# Mutations in a minibinder against a Brevibacillus XkdX family protein

A phenylalanine on a helix of the target, an XkdX family protein from Brevibacillus, lay at the middle of the site addressed by a 91-residue helical minibinder. All structures and binding effects described here came from computational models of the complex, and none was measured.

Target sequence: MAQTFKPYMVSFYSNAVYLNGSRQLPELDPVYQQPVMQFAADNYTESLIDNSLMQGWITQEEYNATMEKRTNV

Starting binder sequence: SSDEKELRELLIELRDAVNDGDVDEAKKLVKELERRSNSPVARRFVEQLHELLEDVRNTDDEDERSEKIEHMQEAVEMLLQLVEREEKKKQ

This is the structural model for those sequences.
């Protein structure tokens, strides 16, 4: 599936994956998967990302990748 | 709770307006959603819908405009699913 990357969709997809589970990362066009994880790492608290794992909306591997993108400043 | 049901009904109307290409009606509905959203997550989502809708209104090329409308349809569906899940959690 060859979608053109639209920056304005990154936040919508990230909210859907991490905040309510209405989408899952593998369902997204591949061009969005890294930007969506980066958006979540940049914009959500650790506890929100933890919750997405506990709810089963993301996998352990996706959680680890997201947490590696977080800035520890 | 009646507040979540009102948001759900407004989102259904928004979905219908976007599907019909009625961007003026969609703008009215997005403004009402902004007034009624109590959650920071939902409010941020609605603000981003408002920005996308204004981008649609300012896009003259038919093919580009149609693509943005399709993205808006997808975004509205994601927000509708969020509200439906929040409604079920409170029942």
């Amino acid at each position: 599936m060859a979608q053109t990357f639209k920056p304005y969709m990154v936040s919508f997809y990230s909210n859907a994956v991490y905040l309510n589970g209405s989408r899952q990362l593998p369902e997204l066009d591949p061009v969005y998967q890294q930007p969506v994880m980066q958006f979540a790492a940049d914009n959500y608290t650790e506890s929100l990302i933890d919750n997405s794992l506990m709810q089963g909306w993301i996998t352990q591997e996706e959680y680890n990748a997201t947490m590696e993108k977080r800035t520890n400043v | 709770s009646s507040d979540e049901k009102e948001l759900r009904e407004l989102l259904i109307e928004l979905r219908d307006a976007v599907n019909d290409g009625d961007v003026d009606e969609a703008k009215k509905l997005v403004k009402e959603l902004e007034r009624r959203s109590n959650s920071p997550v939902a409010r941020r989502f609605v603000e981003q819908l408002h920005e996308l809708l204004e981008d649609v209104r300012n896009t003259d090329d038919e093919d580009e405009r149609s693509e943005k409308i399709e993205h808006m349809q997808e975004a509205v569906e994601m927000l509708l699913q969020l509200v439906e899940r929040e409604e079920k959690k409170k029942q």

Binder helices 3 and 4 met around this residue, the target's Phe12, and also reached its Tyr8, Tyr13, Asn20 and Arg23. Each variant was built on and compared with the baseline, the best design up to that point, which was initially the starting binder. Mutations always refer to the binder.

## R44I, F45L, Q48A and M78I

Binder Arg44 only grazed the target's Asn43, Phe45 lay against Phe12 and Asn15, and Gln48 touched Phe12 and hydrogen-bonded to Ser11. Met78 contacted target Phe12, Tyr13, Ala16 and Arg23.

Predicted binding was stronger, and the variant became the baseline. In a shifted pose, Ile44 packed against target Phe39 and Asn43, Leu45 added Ser11, and Ala48 retained Phe12. Ile78 gave up Arg23 but made a backbone hydrogen bond with Asn20. Target Tyr8 exchanged binder His71 for Glu51 and Asp55 as partners. Compact nonpolar side chains may have fitted better around the aromatic rings, although no mutation could be credited individually.

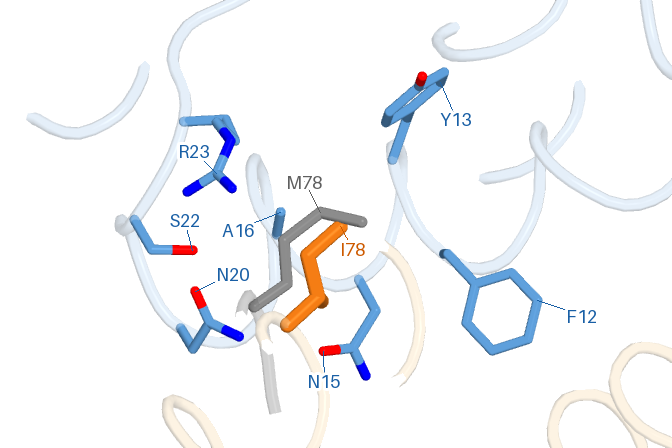
M78I is shown near target Phe12, Tyr13, Ala16 and Asn20, with the old side chain gray, the new one orange and target residues blue. Only one of the repeated predictions is pictured each time, with dashes for its possible hydrogen bonds; the discussion ignores those that don't recur across predictions.

## L82R

Binder Leu82, on helix 4, rested against the target's Asn20. With arginine there, predicted affinity rose sharply, and the mutation was kept.

Arg82 packed against target Leu19 and Asn20 and hydrogen-bonded to the Leu19 backbone, while binder Glu74 gained a salt bridge with target Arg23. Arginine probably suited this spot because its long stem can pack while its tip donates a hydrogen bond, which leucine's side chain cannot do.

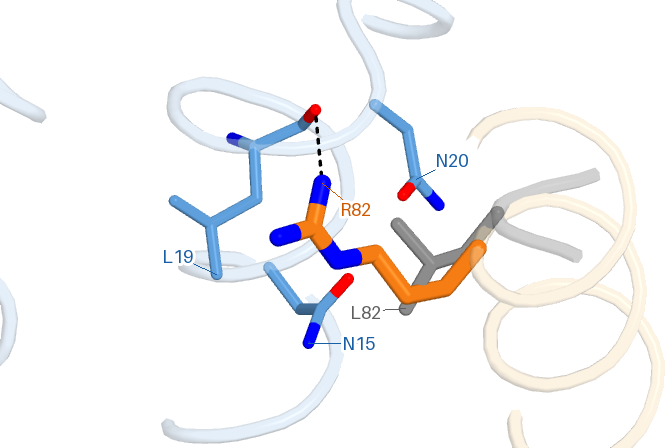
L82R is shown with target Asn15, Leu19 and Asn20.

## L45V, A48F, L52E and K68H

Binder Leu45 contacted target Ser11 and Phe12, Ala48 touched Tyr8 and Phe12, and Leu52 touched Tyr8. Lys68 sat near the like-charged target Lys6.

This variant ranked far worse and was discarded. The pose moved, leaving Val45 and His68 with only glancing contacts. Phe48 met target Tyr8, Met9 and Phe12, and Glu52 stayed against Tyr8, but binder Glu74 lost its hydrogen bond to target Tyr13. Added bulk and charge beside the aromatic rings may have displaced the binder.

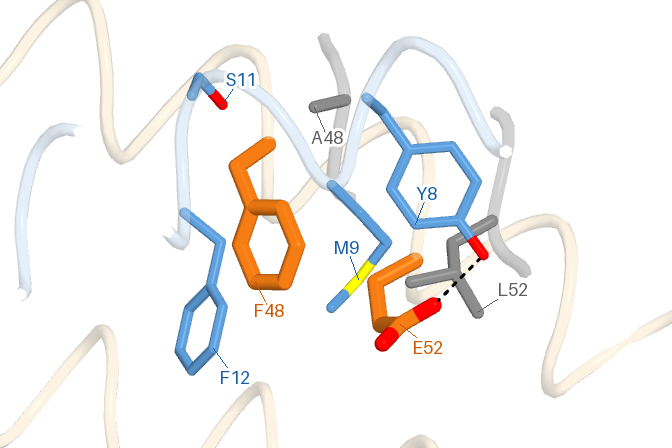
A48F and L52E are shown with target Tyr8, Met9, Ser11 and Phe12.

## L52I

Binder Leu52, on helix 3, packed against the target's Tyr8. Its isomer outperformed it in silico and entered the baseline.

Ile52 kept the same partner. Elsewhere, binder Asp55 formed a salt bridge with target Lys6, and Glu74 reached target Met9. The different branching perhaps let the helix settle more favorably against the ring.

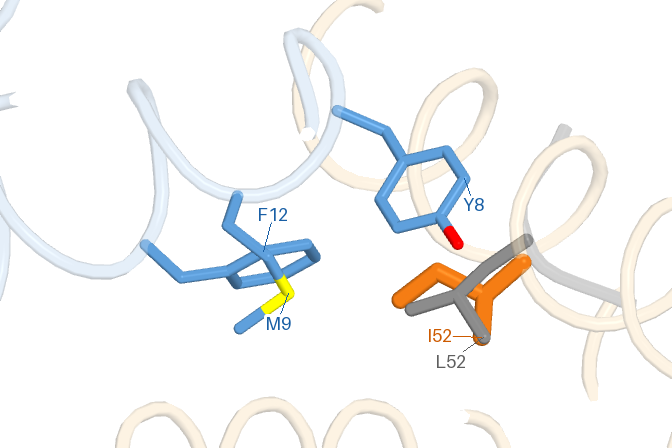
L52I is shown with target Tyr8, Met9 and Phe12.

## K27Q

Binder Lys27, on helix 2, had no consistent contact with the target. Predicted binding was essentially unchanged by glutamine, and lysine was retained. Gln27 also stayed clear of the target, which likely explained the indifference.

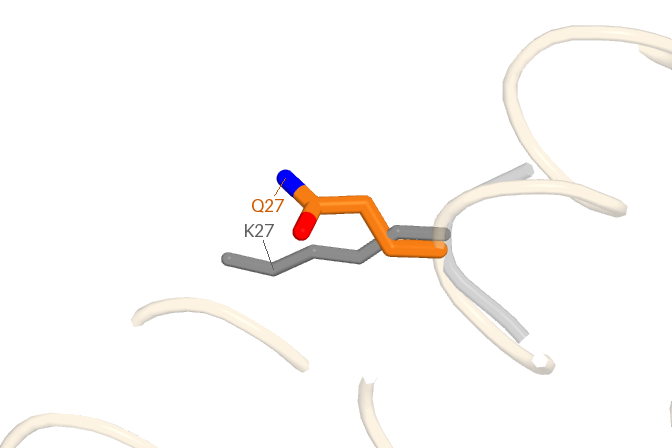
K27Q is shown with no target residue near enough to be drawn.

## L45M, E74K, A75S and L79F

Binder Leu45, Ala75 and Leu79 all touched the target's Phe12, with Leu45 also meeting Ser11. Glu74 lay against target Met9, hydrogen-bonded to Tyr13 and formed the salt bridge with Arg23.

The combination was predicted to weaken binding greatly and was dropped. No reliable pose emerged, so new contacts could not be assigned. A positive charge facing target Arg23 and a reshaped pocket around Phe12 were both plausible causes.

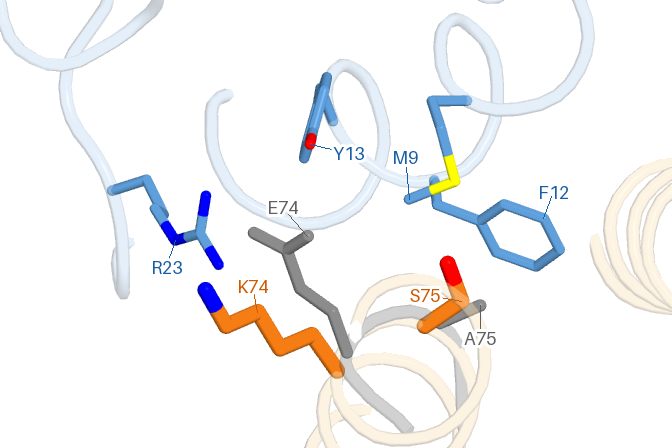
E74K and A75S are overlaid on the baseline pose beside target Met9, Phe12, Tyr13 and Arg23.

## I52Q

Binder Ile52 lay against the target's Tyr8. Predicted affinity fell steeply with glutamine, so isoleucine stayed.

Gln52 still touched the ring, and binder Ile78 lost contact with target Asn15. A polar amide was probably a poorer cover for the aromatic surface than the hydrocarbon of either leucine or isoleucine.

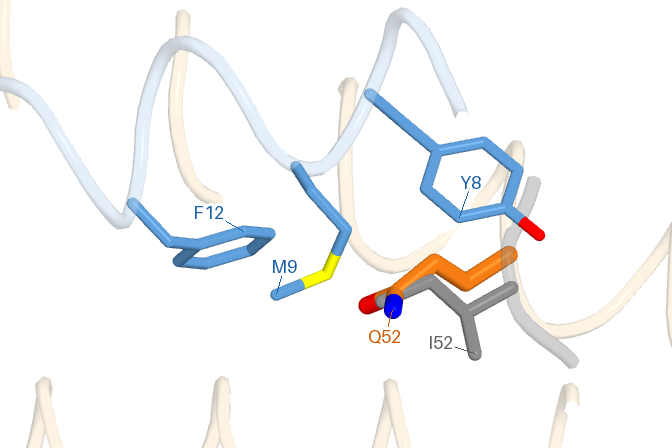
I52Q is shown with target Tyr8, Met9 and Phe12.

## E51F

Binder Glu51 also bordered the target's Tyr8. The phenylalanine variant ranked far worse and was set aside.

Phe51 packed on Tyr8, but binder Ala48 lost that contact, and Asp55 lost both its hydrogen bond to Tyr8 and its salt bridge with target Lys6. The rigid ring may have disturbed its neighbors at a cost greater than any gain from aromatic packing.

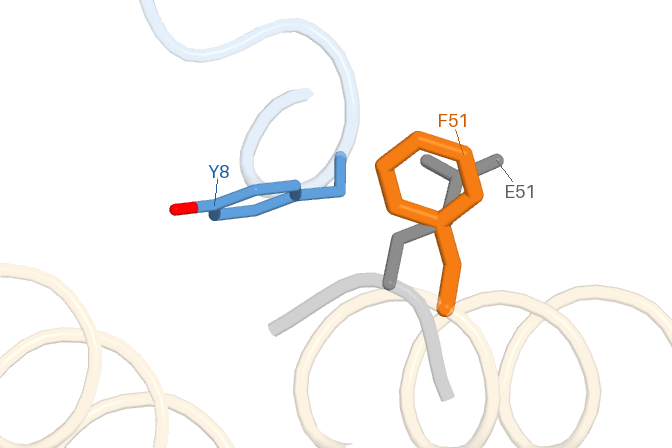
E51F is shown with target Tyr8.

## L49D, I52L, E74Q and Q81M

Binder Leu49 touched target Phe12, Ile52 touched Tyr8, and Gln81 hydrogen-bonded to Ser22. Glu74 engaged target Met9, Tyr13 and Arg23.

The variant underperformed badly in silico and was not retained. The model could not place it with confidence. Burying a carboxylate beside target Phe12 would be costly, as might losing the salt bridge to Arg23, but these effects were not separable.

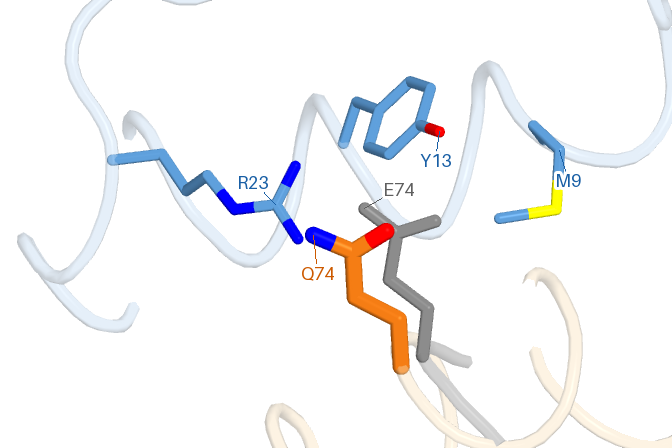
E74Q is overlaid on the baseline pose beside target Met9, Tyr13 and Arg23.

## I44V, L45H, E74F and R82K

Binder Ile44 contacted target Phe39, and Leu45 contacted Ser11 and Phe12. Glu74 made polar bonds to target Tyr13 and Arg23, and Arg82 to the Leu19 backbone.

Predicted binding was much weaker, and the baseline stood. Val44 kept its contact, and His45 added a hydrogen bond to target Ser11. Phe74 packed against Met9, Phe12, Tyr13 and Arg23 without the glutamate's polar bonds, while Lys82 merely brushed Asn15. The new contacts apparently did not compensate for the polar anchors lost from helix 4.

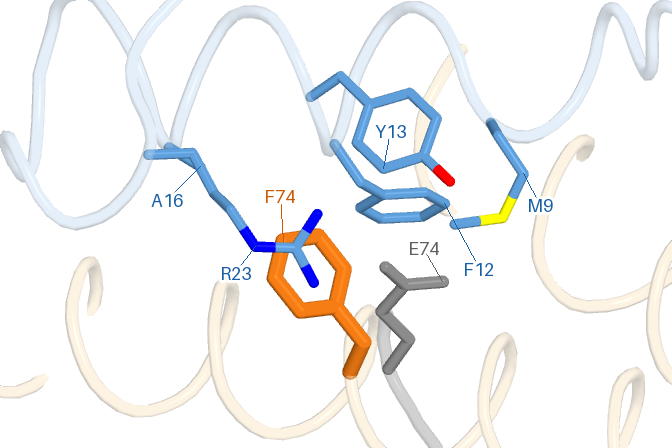
E74F is shown with target Met9, Phe12, Tyr13 and Arg23.

## V41K, L45F, I52L and A75L

Binder Val41 touched target Asn43, and Ile52 touched Tyr8. Leu45 and Ala75 flanked target Phe12, the former also reaching Ser11.

These mutations ranked far worse together and were rejected. No dependable pose was obtained. Because Phe45 and Leu52 had both been accommodated in the starting design, the new charge at 41 or the added bulk at 75 seemed likelier causes.

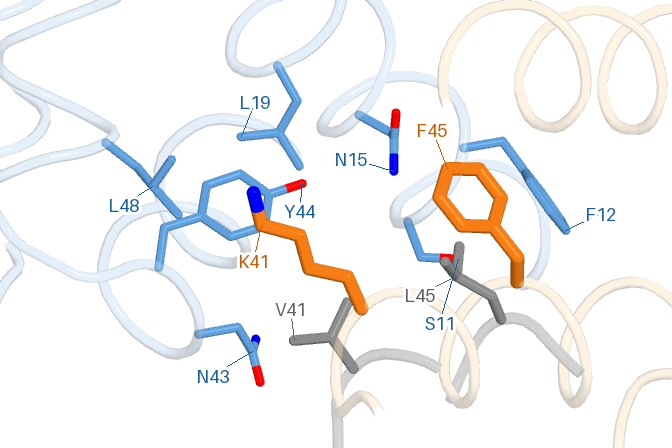
L45F and V41K are overlaid on the baseline pose near target Phe12, Asn15, Leu19 and Asn43.

## A48Q

Binder Ala48 sat against the target's Tyr8 and Phe12. Restoring the original glutamine was predicted to weaken binding, and alanine remained.

Gln48 touched the same rings without recovering its earlier hydrogen bond to target Ser11. The contacts gave no clear explanation, though a small nonpolar side chain may fit more easily between the aromatic groups.

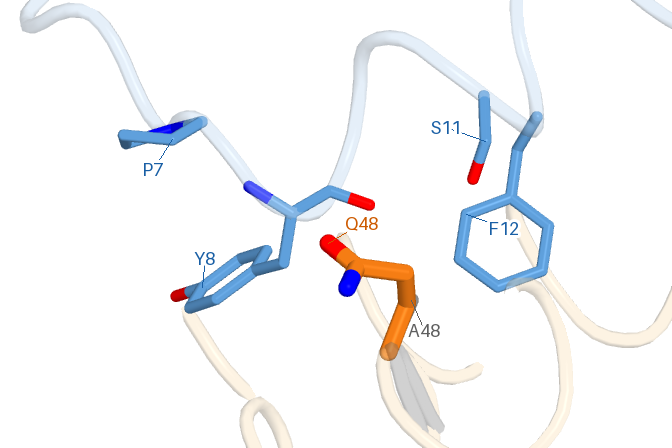
A48Q is shown with target Tyr8, Ser11 and Phe12.

## A75M

Binder Ala75, on helix 4, faced the target's Phe12. Methionine caused a large fall in predicted affinity and was not adopted.

This single mutation left the complex without a trustworthy pose. Since methionine is also nonpolar, size was the probable problem, suggesting room for little more than a methyl group beside the ring.

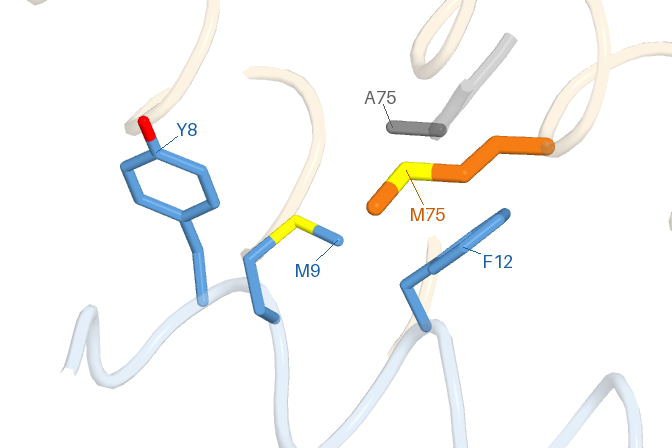
A75M is shown with target Tyr8, Met9 and Phe12.

## L45A, L49I, E74D and A75V

Binder Leu45, Leu49 and Ala75 lined the pocket for target Phe12, while Glu74 spanned Met9, Tyr13 and Arg23. The variant ranked far below the baseline and was discarded.

The binder shifted, with Ala45 scarcely reaching target Phe12, Ile49 losing steady contact, and Val75 meeting Met9 and Phe12. Asp74 kept the hydrogen bond to Tyr13 but not the salt bridge with Arg23. A distorted pocket and a shorter acidic side chain could both have contributed.

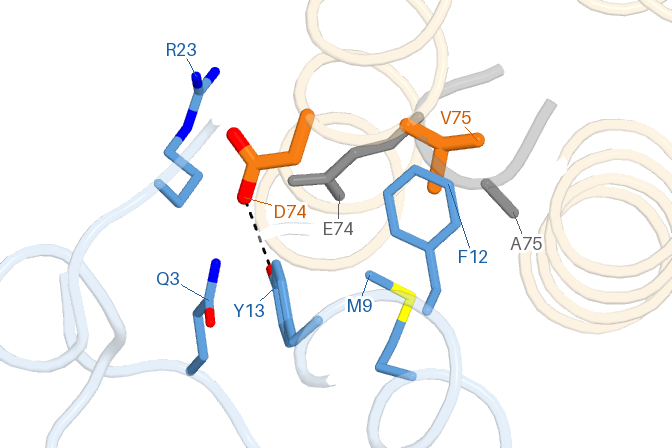
E74D and A75V are shown with target Met9, Phe12, Tyr13 and Arg23.

## L49I

Binder Leu49 packed against the target's Phe12 from helix 3. With isoleucine as the only change, predicted binding was far weaker, so leucine was kept.

Ile49 still touched Phe12, but contacts were lost between binder Ala48 and target Tyr8, Asp55 and Lys6, and Ile78 and Asn15. Branching closer to the backbone may have altered how both helices sat, implying that shape mattered here as well as hydrophobicity.

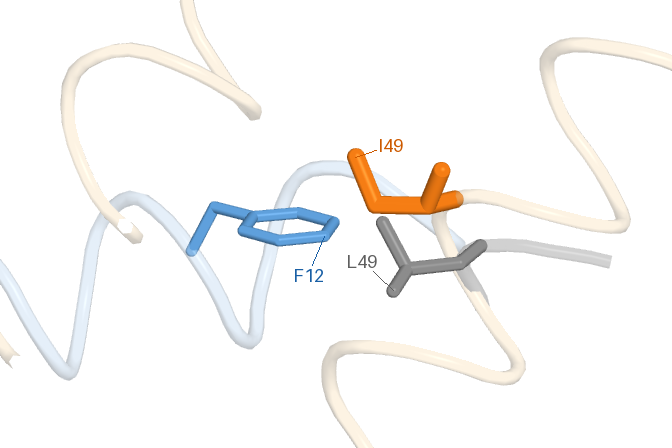
L49I is shown with target Phe12.

## I44Y, E74A, I78F and R85T

Binder Ile44 touched target Phe39, Glu74 bonded to Tyr13 and Arg23, and Ile78 covered Phe12, Asn15 and Ala16. Arg85 lay against target Asn20 and Trp57 and hydrogen-bonded to the Asn20 backbone.

The set underperformed by a wide margin in silico and was dropped. Its placement on the target was uncertain. Crowding by the new rings and removal of polar bonds were both possible explanations.

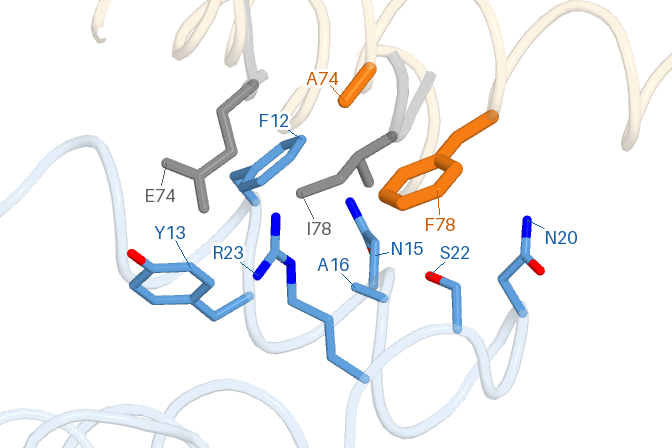
I78F and E74A are shown with target Phe12, Tyr13, Ala16 and Arg23.

## H71N

Binder His71 contacted the target's Lys6 and Met9. The asparagine variant ranked about level with the baseline, which kept histidine.

Asn71 retained only Met9, and target Lys6 exchanged its salt bridge with binder Asp55 for one with Glu67. The availability of another acidic partner may have made this edge of the interface tolerant.

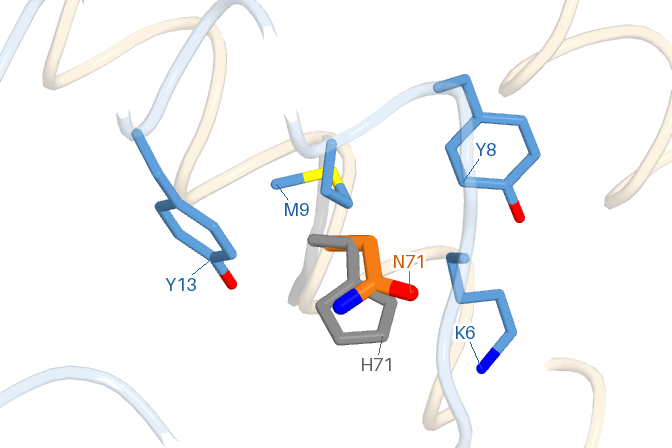
H71N is shown with target Lys6, Tyr8, Met9 and Tyr13.

## L45Y, K68Y, L79D and R85W

Binder Leu45 and Leu79 packed on target Phe12, Lys68 remained near the like-charged Lys6, and Arg85 engaged Asn20 and Trp57. Predicted affinity dropped substantially, and none of these mutations was kept.

Tyr45 and Tyr68 hydrogen-bonded to target Asn15 and Lys6, respectively, and Trp85 packed against Asn20 and Trp57. However, Asp79 hardly reached Phe12, and binder Ile78 lost its backbone hydrogen bond to Asn20. A charge in the nonpolar pocket may have outweighed the new bonds.

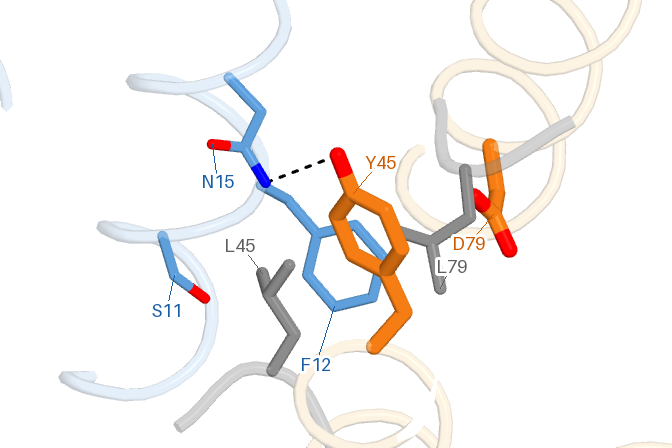
L45Y and L79D are shown with target Ser11, Phe12 and Asn15.

## N38T, H50F, K68H and R85I

Binder Asn38, in a loop, and His50, on helix 3, had no persistent target contacts. Lys68 lay near target Lys6, and Arg85 touched Trp57 and hydrogen-bonded to the Asn20 backbone.

The variant was predicted to strengthen binding and became the baseline. Thr38 and Phe50 stayed out of the interface, and Ile85 kept only packing against target Asn20. His68 packed against Lys6 and Tyr8 and hydrogen-bonded to Tyr8, while binder Asp55 lost both those partners. Relief of charge repulsion may have helped, but K68H was never tested alone and had also appeared in a variant that ranked far worse.

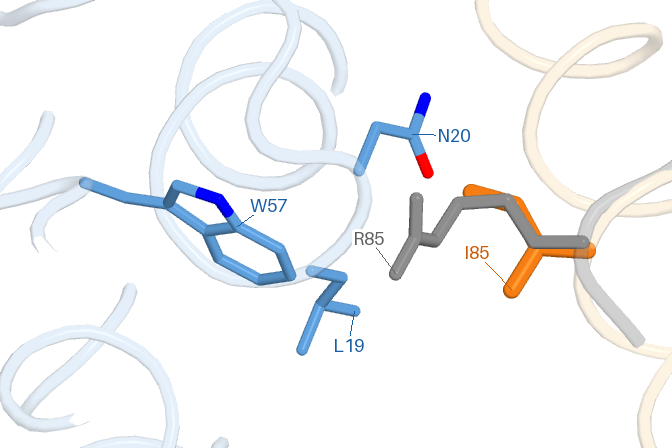
R85I is shown with target Leu19, Asn20 and Trp57.

## The resulting design

This last variant was the best overall, ranking far better than the starting binder and having a confidently predicted interface. It carried N38T, R44I, F45L, Q48A, H50F, L52I, K68H, M78I, L82R and R85I.

Final binder sequence: SSDEKELRELLIELRDAVNDGDVDEAKKLVKELERRSTSPVARILVEALFEILEDVRNTDDEDERSEHIEHMQEAVEILLQRVEIEEKKKQ

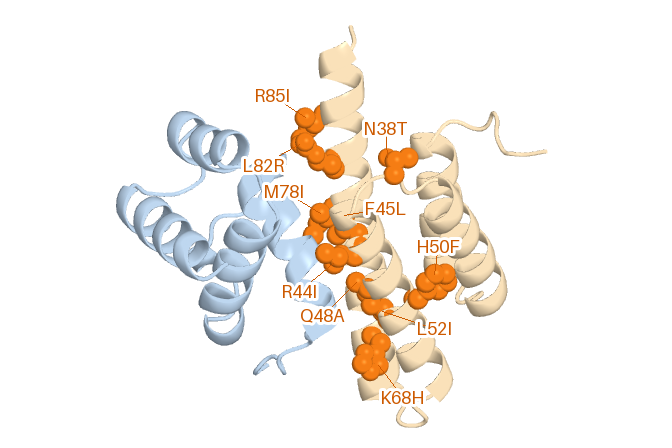
The final complex is shown with the target pale blue, the binder pale orange and side chains that differ from the start as orange spheres.

## What the predictions favor

The predictions favored a closely fitted nonpolar pocket around target Phe12, formed by binder Leu45, Ala48, Leu49, Ala75, Ile78 and Leu79. Single mutations supported alanine at 48 and 75 and leucine at 49. Beside target Tyr8, they favored isoleucine at 52 and glutamate over phenylalanine at 51. Binder Ile44 extended the nonpolar contact to target Phe39.

Helix 4 supplied the polar anchors. Arginine at 82, reaching the target's Leu19 backbone, gave the largest predicted gain from one mutation. Glutamate at 74 paired with target Tyr13 and Arg23, and every variant replacing it ranked far worse, although each carried other mutations. Histidine at 68 suited target Lys6 and Tyr8 in the final model, while position 71 tolerated asparagine.

The models argued against enlarging the pocket's alanines, putting a polar side chain at 52 or assuming that leucine and isoleucine are interchangeable. On the less direct evidence of combined mutations, they also disfavored acidic residues against target Phe12 and loss of the acid facing Arg23.